# Mutations at a nanobody interface with the toxin RelE

The nanobody covered a surface of the bacterial addiction module toxin RelE formed mostly by loops, with adjoining strands and the end of a helix. Aromatic and aliphatic side chains lay there among lysines and asparagines.

Target: MAFQVELHPEAVRDFDALDGSVQKEVAKKIDALSENPFLGKPLGNKLGMDLTGFFKLYAARKKYRIVYRLLKDRLEVVEIIGIGKREKEKIYKLIVRRLQDLNNTL

Starting nanobody: QLQLVESGGGLVQAGGSLRLSCTASGSIAVAGWFRQGPGKEREFVAYIDAEDGSTYYADSVKGRFTISRDNAKNTLYLQMNSLKSEDTAVYYCAANPRYGSPKLVWGKGTRVTVSS

Structure prediction before any mutation:
């Protein structure tokens, strides 16, 4: 059984901006998520941000993070929210902003 | 060739409790429960990471269901409390082996029926 993987529109931009070798490695990790969405580690509270329900998966020798969730209204769908360099809390702040946009577009 | 066998399903009244078990034929890395209700797509219920013990629950079951495991027995549990008619489903265990393929392996399921 395979999970459907979808990318948030901003995550498509994140992916397209990656250097070619990094992009290839990230693509392999995204493909693996379609077979097992639990390859990443669950997130919780991060520096005052509640990211419960989201997961992180490292790519490209742990230099990059893929942040994703399982969609609650379309079960068995993995939604990639963001892809970025492993730079402390930067990607988590970005994810929170993108989540606010998703809530507003319901 | 990992194999998973679920047990513990049955008929229960709303508000009641059931404990599901999933026994694995070998060591597992991450494991979880999914369910499929009548006329619905299969949905995620709960997950546990075998190594660090992290858990995650679907919103619909949070606070009512508890996932746990016994590493010595290669067994995964789902304690289901305060059951509702909406919890009626076939419950599936899924896991990947501790060593080898990251691909999830699925059990055949155990039926839970919650009567009102």
């Amino acid at each position: 059984m395979a999970f459907q993987v979808e990318l948030h529109p901003e995550a498509v931009r994140d992916f397209d901006a990656l250097d070619g070798s990094v992009q290839k490695e990230v693509a392999k990790k995204i493909d693996a998520l379609s077979e097992n969405p639990f390859l990443g580690k669950p997130l919780g509270n991060k520096l005052g941000m509640d990211l419960t329900g989201f997961f992180k998966l490292y790519a490209a020798r742990k230099k990059y993070r893929i942040v994703y969730r399982l969609l609650k209204d379309r079960l068995e769908v993995v939604e990639i929210i963001g892809i970025g360099k492993r730079e402390k809390e930067k990607i988590y702040k970005l994810i929170v902003r993108r989540l606010q946009d998703l809530n507003n577009t319901l | 060739q990992l194999q998973l066998v679920e047990s513990g399903g049955g008929l229960v009244q709303a508000g009641g409790s059931l404990r599901l078990s999933c026994t694995a034929s070998g060591s597992i890395a991450v494991a979880g429960w999914f369910r499929q209700g009548p006329g619905k797509e299969r949905e995620f219920v709960a997950y546990i990471d075998a190594e660090d013990g992290s858990t995650y629950y679907a919103d619909s079951v949070k606070g009512r269901f508890t996932i746990s495991r016994d590493n010595a027995k290669n067994t995964l549990y789902l304690q289901m409390n305060s059951l509702k008619s909406e919890d009626t489903a076939v419950y599936y265990c899924a896991a990947n082996p501790r060593y080898g393929s990251p691909k999830l392996v699925w059990g055949k399921g155990t039926r839970v029926t919650v009567s009102s």

All structures and effects on binding were computational judgments of a modelled interface, not measurements. Numbering is sequential along each chain and follows no antibody scheme. Each variant was made from, and compared with, the best design so far, called the incumbent. Target residues are marked RelE; all others belong to the binder.

## The loop and strand surface

The first variant combined D52Y and S54K. D52 had formed a salt bridge with RelE K41, and S54 had grazed RelE P42. With these mutations, predicted affinity fell sharply. No reliable pose emerged, perhaps because removing an acid and adding a lysine disfavored the approach to RelE K41.

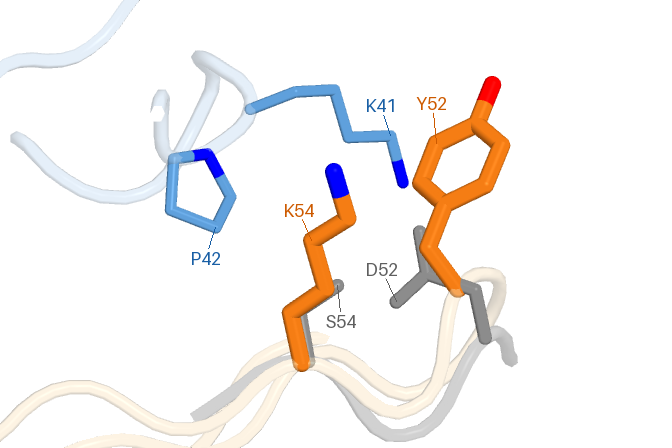
D52Y and S54K overlaid on the earlier pose near RelE K41 and P42, with old side chains gray, new ones orange and target residues blue. Here and below, any dashes link polar atoms that lie close in one sampled model; some don't hold up in repeat predictions, and the text doesn't count them.

V30I and S54D changed a valine resting on RelE F38 and the serine near RelE P42. Carrying both, the binder was greatly improved in predicted binding and became the incumbent. In a shifted pose, I30 reached RelE F38 and F55, while D54 brushed RelE G44. F44 left RelE F38 and formed a backbone hydrogen bond with RelE K72. The extra methyl group plausibly filled hydrophobic space, although neither mutation was tested alone.

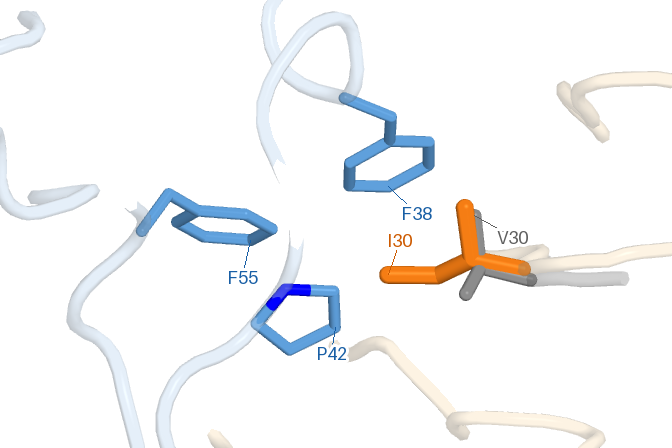
V30I with RelE F38, P42 and F55, the old binder superimposed on the new pose.

A29T and D52N altered residues with no steady target contact in this pose. Computed affinity was diminished. Neither new residue made steady contact, but E43 and F44 lost their hold on RelE K72 as other contacts formed, suggesting an indirect effect.

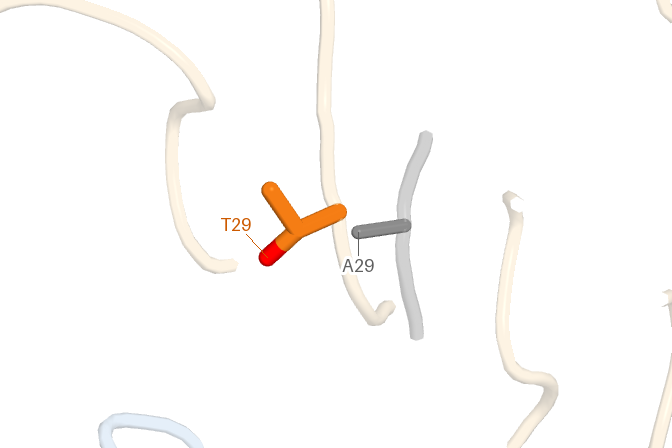
A29T, with no target residue close enough to be drawn.

## Around RelE F38

G32I and A94M enlarged two small residues that lightly touched RelE F38. Swapped into the incumbent, they severely impaired modelled binding. I32 packed against that ring, but the pose moved, separating I30 from RelE F38 and F55, and F34 from RelE F3. Added bulk probably displaced the binder, and new salt bridges to RelE K41 did not compensate.

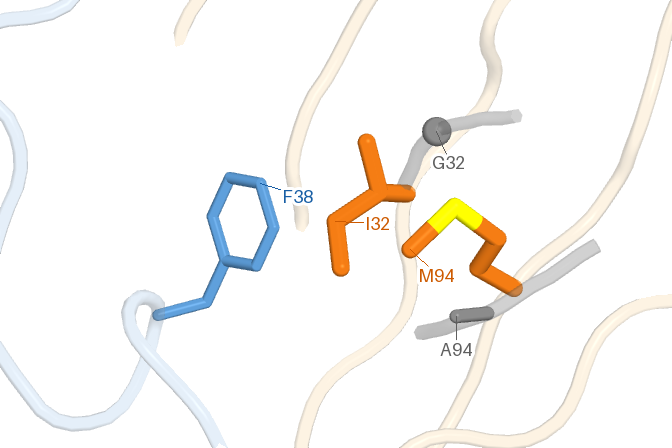
G32I and A94M beside RelE F38.

G32Y replaced the same glycine, while E51D shortened an acid that formed a salt bridge with RelE K41. The pair was a major setback for predicted binding. The binder could not be placed confidently; crowding near RelE F38 or the acid's shorter reach may have been responsible.

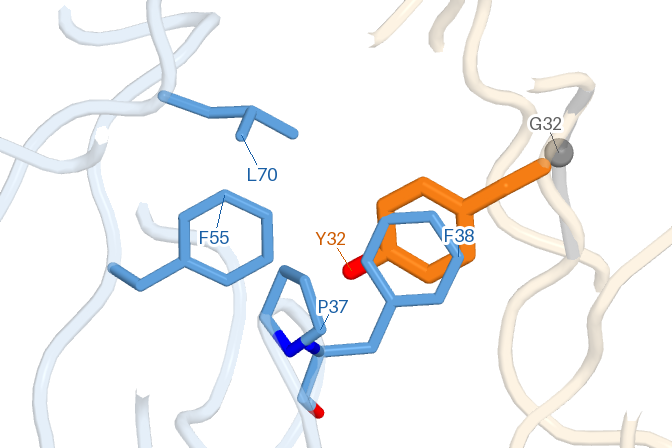
G32Y overlaid on the earlier pose, with RelE P37, F38, F55 and L70.

Y56F and N96Y changed a tyrosine lying against RelE T52 and G53, and an asparagine hydrogen-bonded to RelE N36 and the RelE F38 backbone. Predicted affinity dropped steeply, and no dependable pose remained. A bulky ring at 96 probably could not reproduce the amide's bonds, though the lost hydroxyl at 56 may also have mattered.

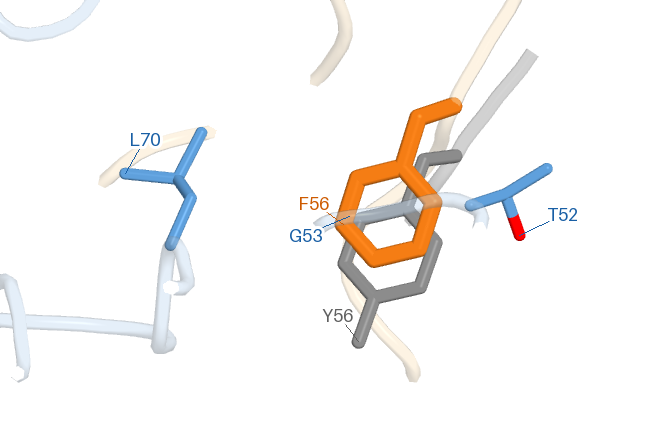
Y56F with RelE T52, G53 and L70.

G32K and Y47F altered the glycine beside RelE F38 and a tyrosine that contacted RelE F38, G53, F55 and L70 and hydrogen-bonded to the RelE G53 backbone. This variant was strongly impaired in computed binding. Its pose was uncertain, plausibly because lysine brought bulk and charge to a hydrophobic patch while phenylalanine lacked the bonding hydroxyl.

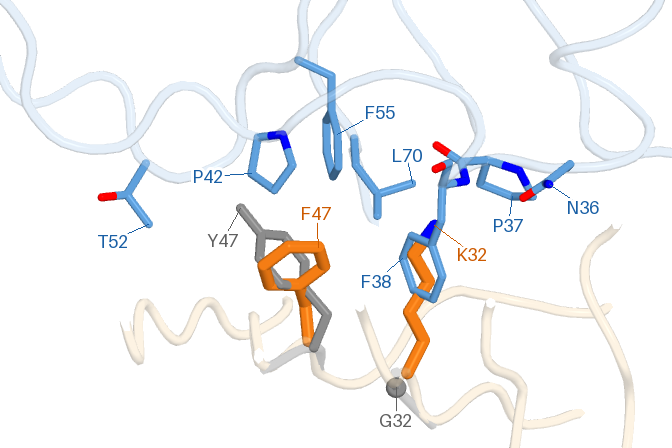
G32K and Y47F overlaid on the earlier pose, with RelE residues including F38, F55 and L70.

N96S and L104A shortened the hydrogen-bonding asparagine and a leucine packed against RelE N36 and F38. Expected affinity was far below the incumbent's. No trustworthy pose was found, and the shorter side chains may have failed to reach this loop.

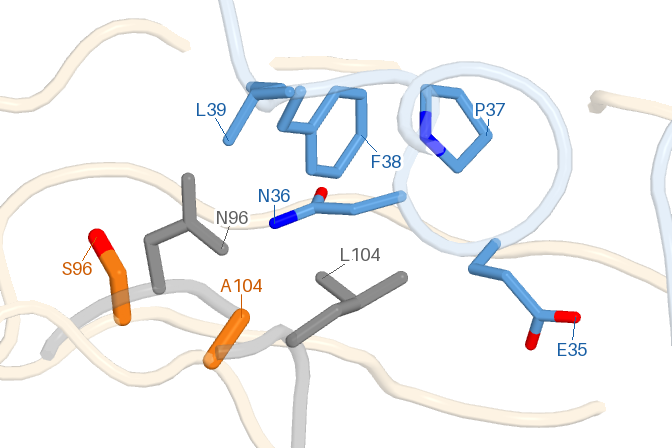
N96S and L104A overlaid on the earlier pose, with RelE E35 through L39.

A31L and A94L replaced two alanines in marginal contact with RelE F38. The exchange weakened predicted binding greatly. The complex was not confidently modelled, which suggested too little room for larger residues at one or both positions.

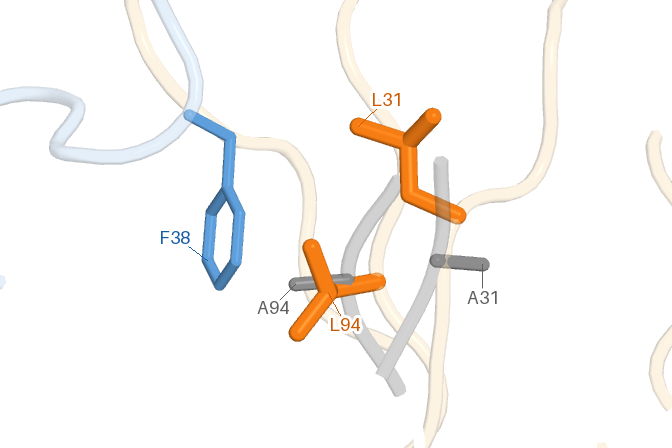
A31L and A94L beside RelE F38.

## The flanks at RelE P42, N36 and G53

D49Y changed an aspartate packed against RelE P42, and D54S restored serine where aspartate had grazed RelE G44. Together they were a setback for computed binding. Y49 lay against RelE K41 and P42, and S54 had no steady partner. R42 gained a salt bridge with RelE E76, but the loss of hydrogen bonds from F44 to RelE K72 and from Y47 to RelE G53 probably outweighed it.

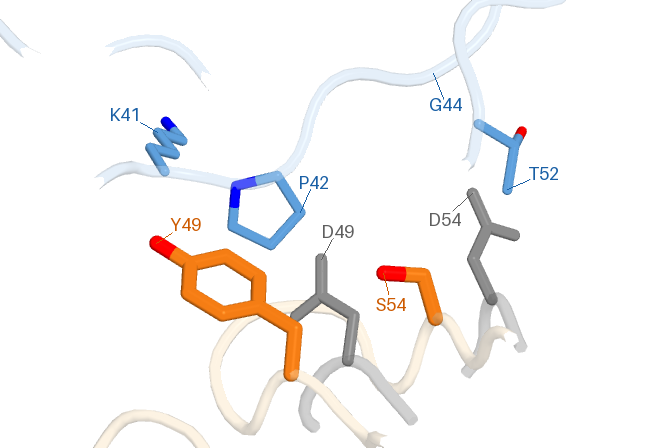
D49Y and D54S with RelE K41, P42, G44 and T52.

A31W and L104N changed the alanine bordering RelE F38 and the leucine covering RelE N36 and F38. Modelled affinity fell markedly, with no reliable pose. Tryptophan may have been too large, and asparagine too polar to replace leucine's packing.

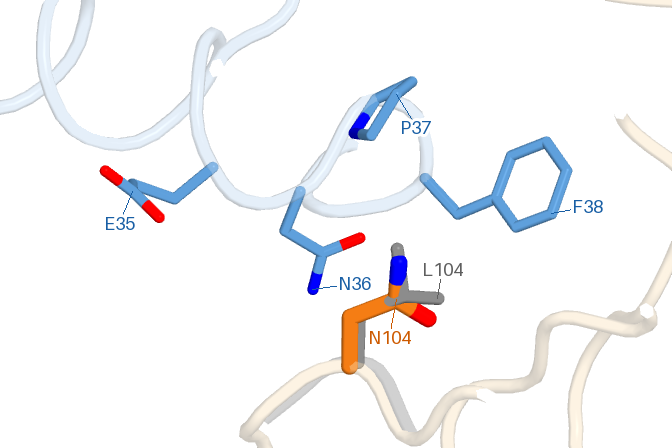
L104N overlaid on the earlier pose, with RelE E35, N36, P37 and F38.

I30Y and Y47M replaced two residues that both rested on RelE F38 and F55. Carrying them, the binder was predicted to bind much more poorly. Its placement was unresolved. Both side chains remained largely hydrophobic, so shape or the hydrogen bond from Y47 probably mattered as well.

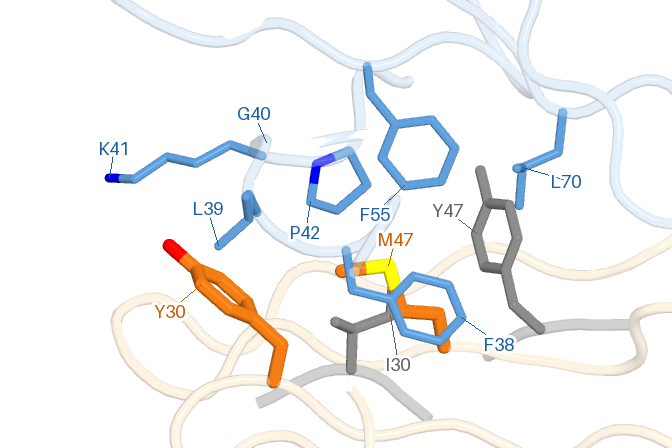
I30Y and Y47M with RelE residues including F38, P42 and F55.

A31T and Y56L altered the alanine near RelE F38 and the ring over RelE T52 and G53. Computed affinity was greatly diminished, and no convincing pose emerged. Branching at 31 may have caused crowding, or leucine may have fitted the glycine surface less well than a flat ring.

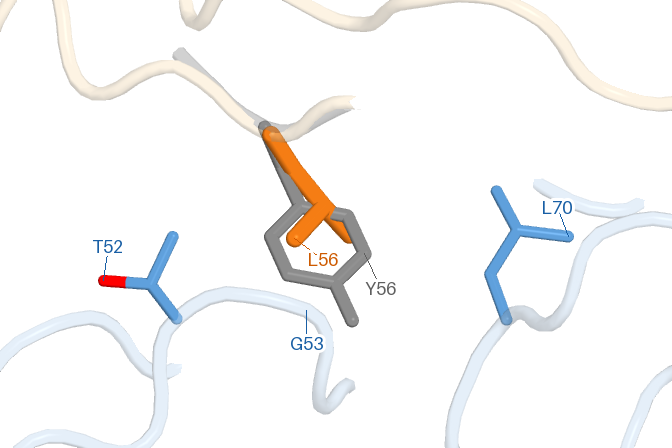
Y56L overlaid on the earlier pose, with RelE T52, G53 and L70.

Y47S shortened the tyrosine spanning RelE F38, G53, F55 and L70, while P102Y replaced a proline that touched RelE L39 and bonded through its backbone to RelE N36. The pair badly impaired predicted binding. Y102 kept the proline's contacts, whereas S47 retained only RelE F38, making the loss of Y47 the likelier cause.

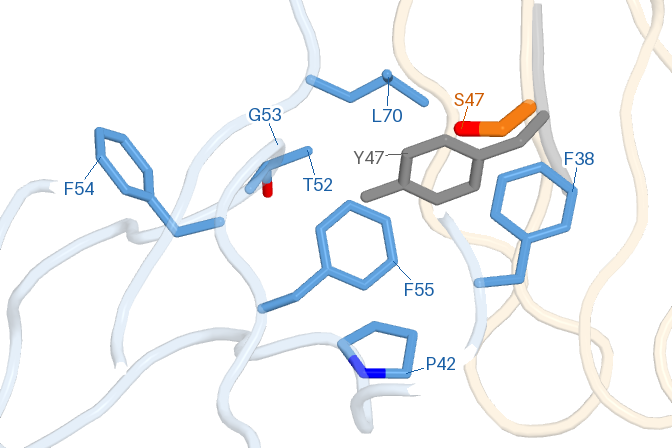
Y47S with RelE residues including F38, G53, F55 and L70.

## The binder's loops

A50V and R98E changed two residues without steady target contacts. They were an improvement for predicted binding, and this variant became the incumbent. Neither new residue engaged RelE steadily. Y99, however, now packed against RelE K41 and P42, and S101 made a backbone hydrogen bond to RelE N36. Contacts from Y47 to RelE L70, N96 to RelE N36 and P102 to RelE L39 disappeared. A loop adjustment or greater negative charge facing the target's lysines might explain the gain, but the contacts did not settle this.

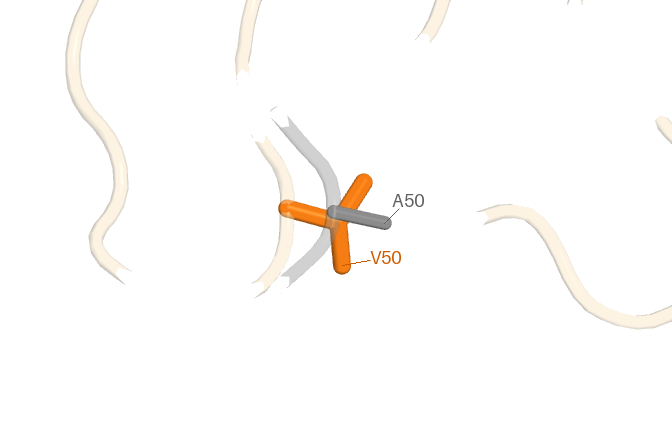
A50V, with no target residue near enough to be shown.

N96Q and S101N lengthened the asparagine bonded to the RelE F38 backbone and the serine with a backbone bond to RelE N36. Predicted affinity declined sharply, leaving no dependable pose. Glutamine preserved the amide, so exact reach may have mattered at 96, although S101N could have contributed.

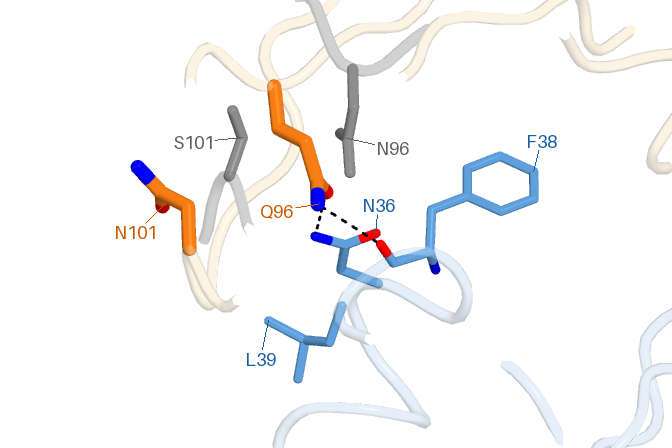
N96Q and S101N with RelE N36, F38 and L39.

I30V restored valine where isoleucine touched RelE F38, P42 and F55, and P97G replaced a proline without steady target contact. The binder was heavily impaired in modelled binding. V30 kept RelE F38 and P42 but lost RelE F55, supporting a role for isoleucine's reach. Glycine may also have loosened the loop carrying N96.

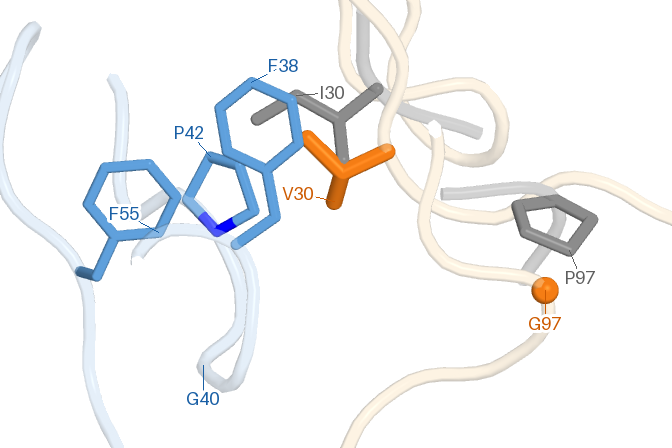
I30V and P97G with RelE F38, G40, P42 and F55.

## The whole interface

The best design carried V30I, A50V, S54D and R98E. It was predicted to bind far better than the starting nanobody, with moderate confidence in its interface.

Final nanobody: QLQLVESGGGLVQAGGSLRLSCTASGSIAIAGWFRQGPGKEREFVAYIDVEDGDTYYADSVKGRFTISRDNAKNTLYLQMNSLKSEDTAVYYCAANPEYGSPKLVWGKGTRVTVSS

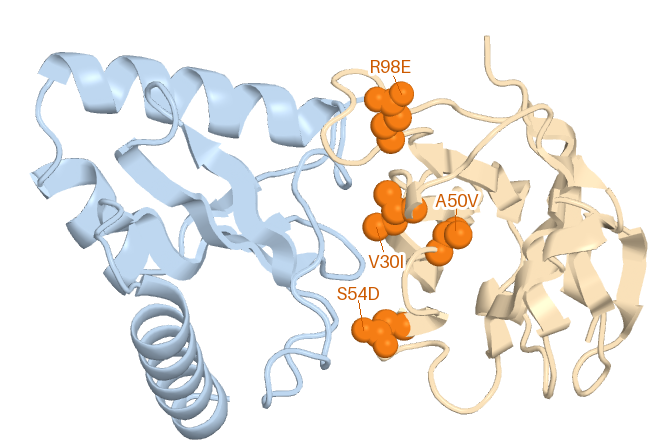
The final complex, with RelE pale blue, the nanobody pale orange and side chains that differ from the start as orange spheres.

The predictions favored a hydrophobic enclosure of RelE F38, built from aliphatic I30 and L104 and aromatic F34 and Y47. Isoleucine at 30 and tyrosine at 47 also reached RelE F55. Hydrogen bonds appeared to position this patch: the Y47 hydroxyl to the RelE G53 backbone, the short N96 amide to the RelE F38 backbone, and backbone bonds from F44 to RelE K72 and from S101 and P102 to RelE N36. Tyrosines at 56 and 99 covered the edges, and both retained pairs made the binder more negative.

The predictions disfavored variants that enlarged A31, G32 or A94, replaced Y47 or N96, or made L104 smaller or polar. Because mutations always came in pairs, these preferences remained inferences for any single position. New salt bridges at the rim did not rescue variants that lost central packing or backbone hydrogen bonds.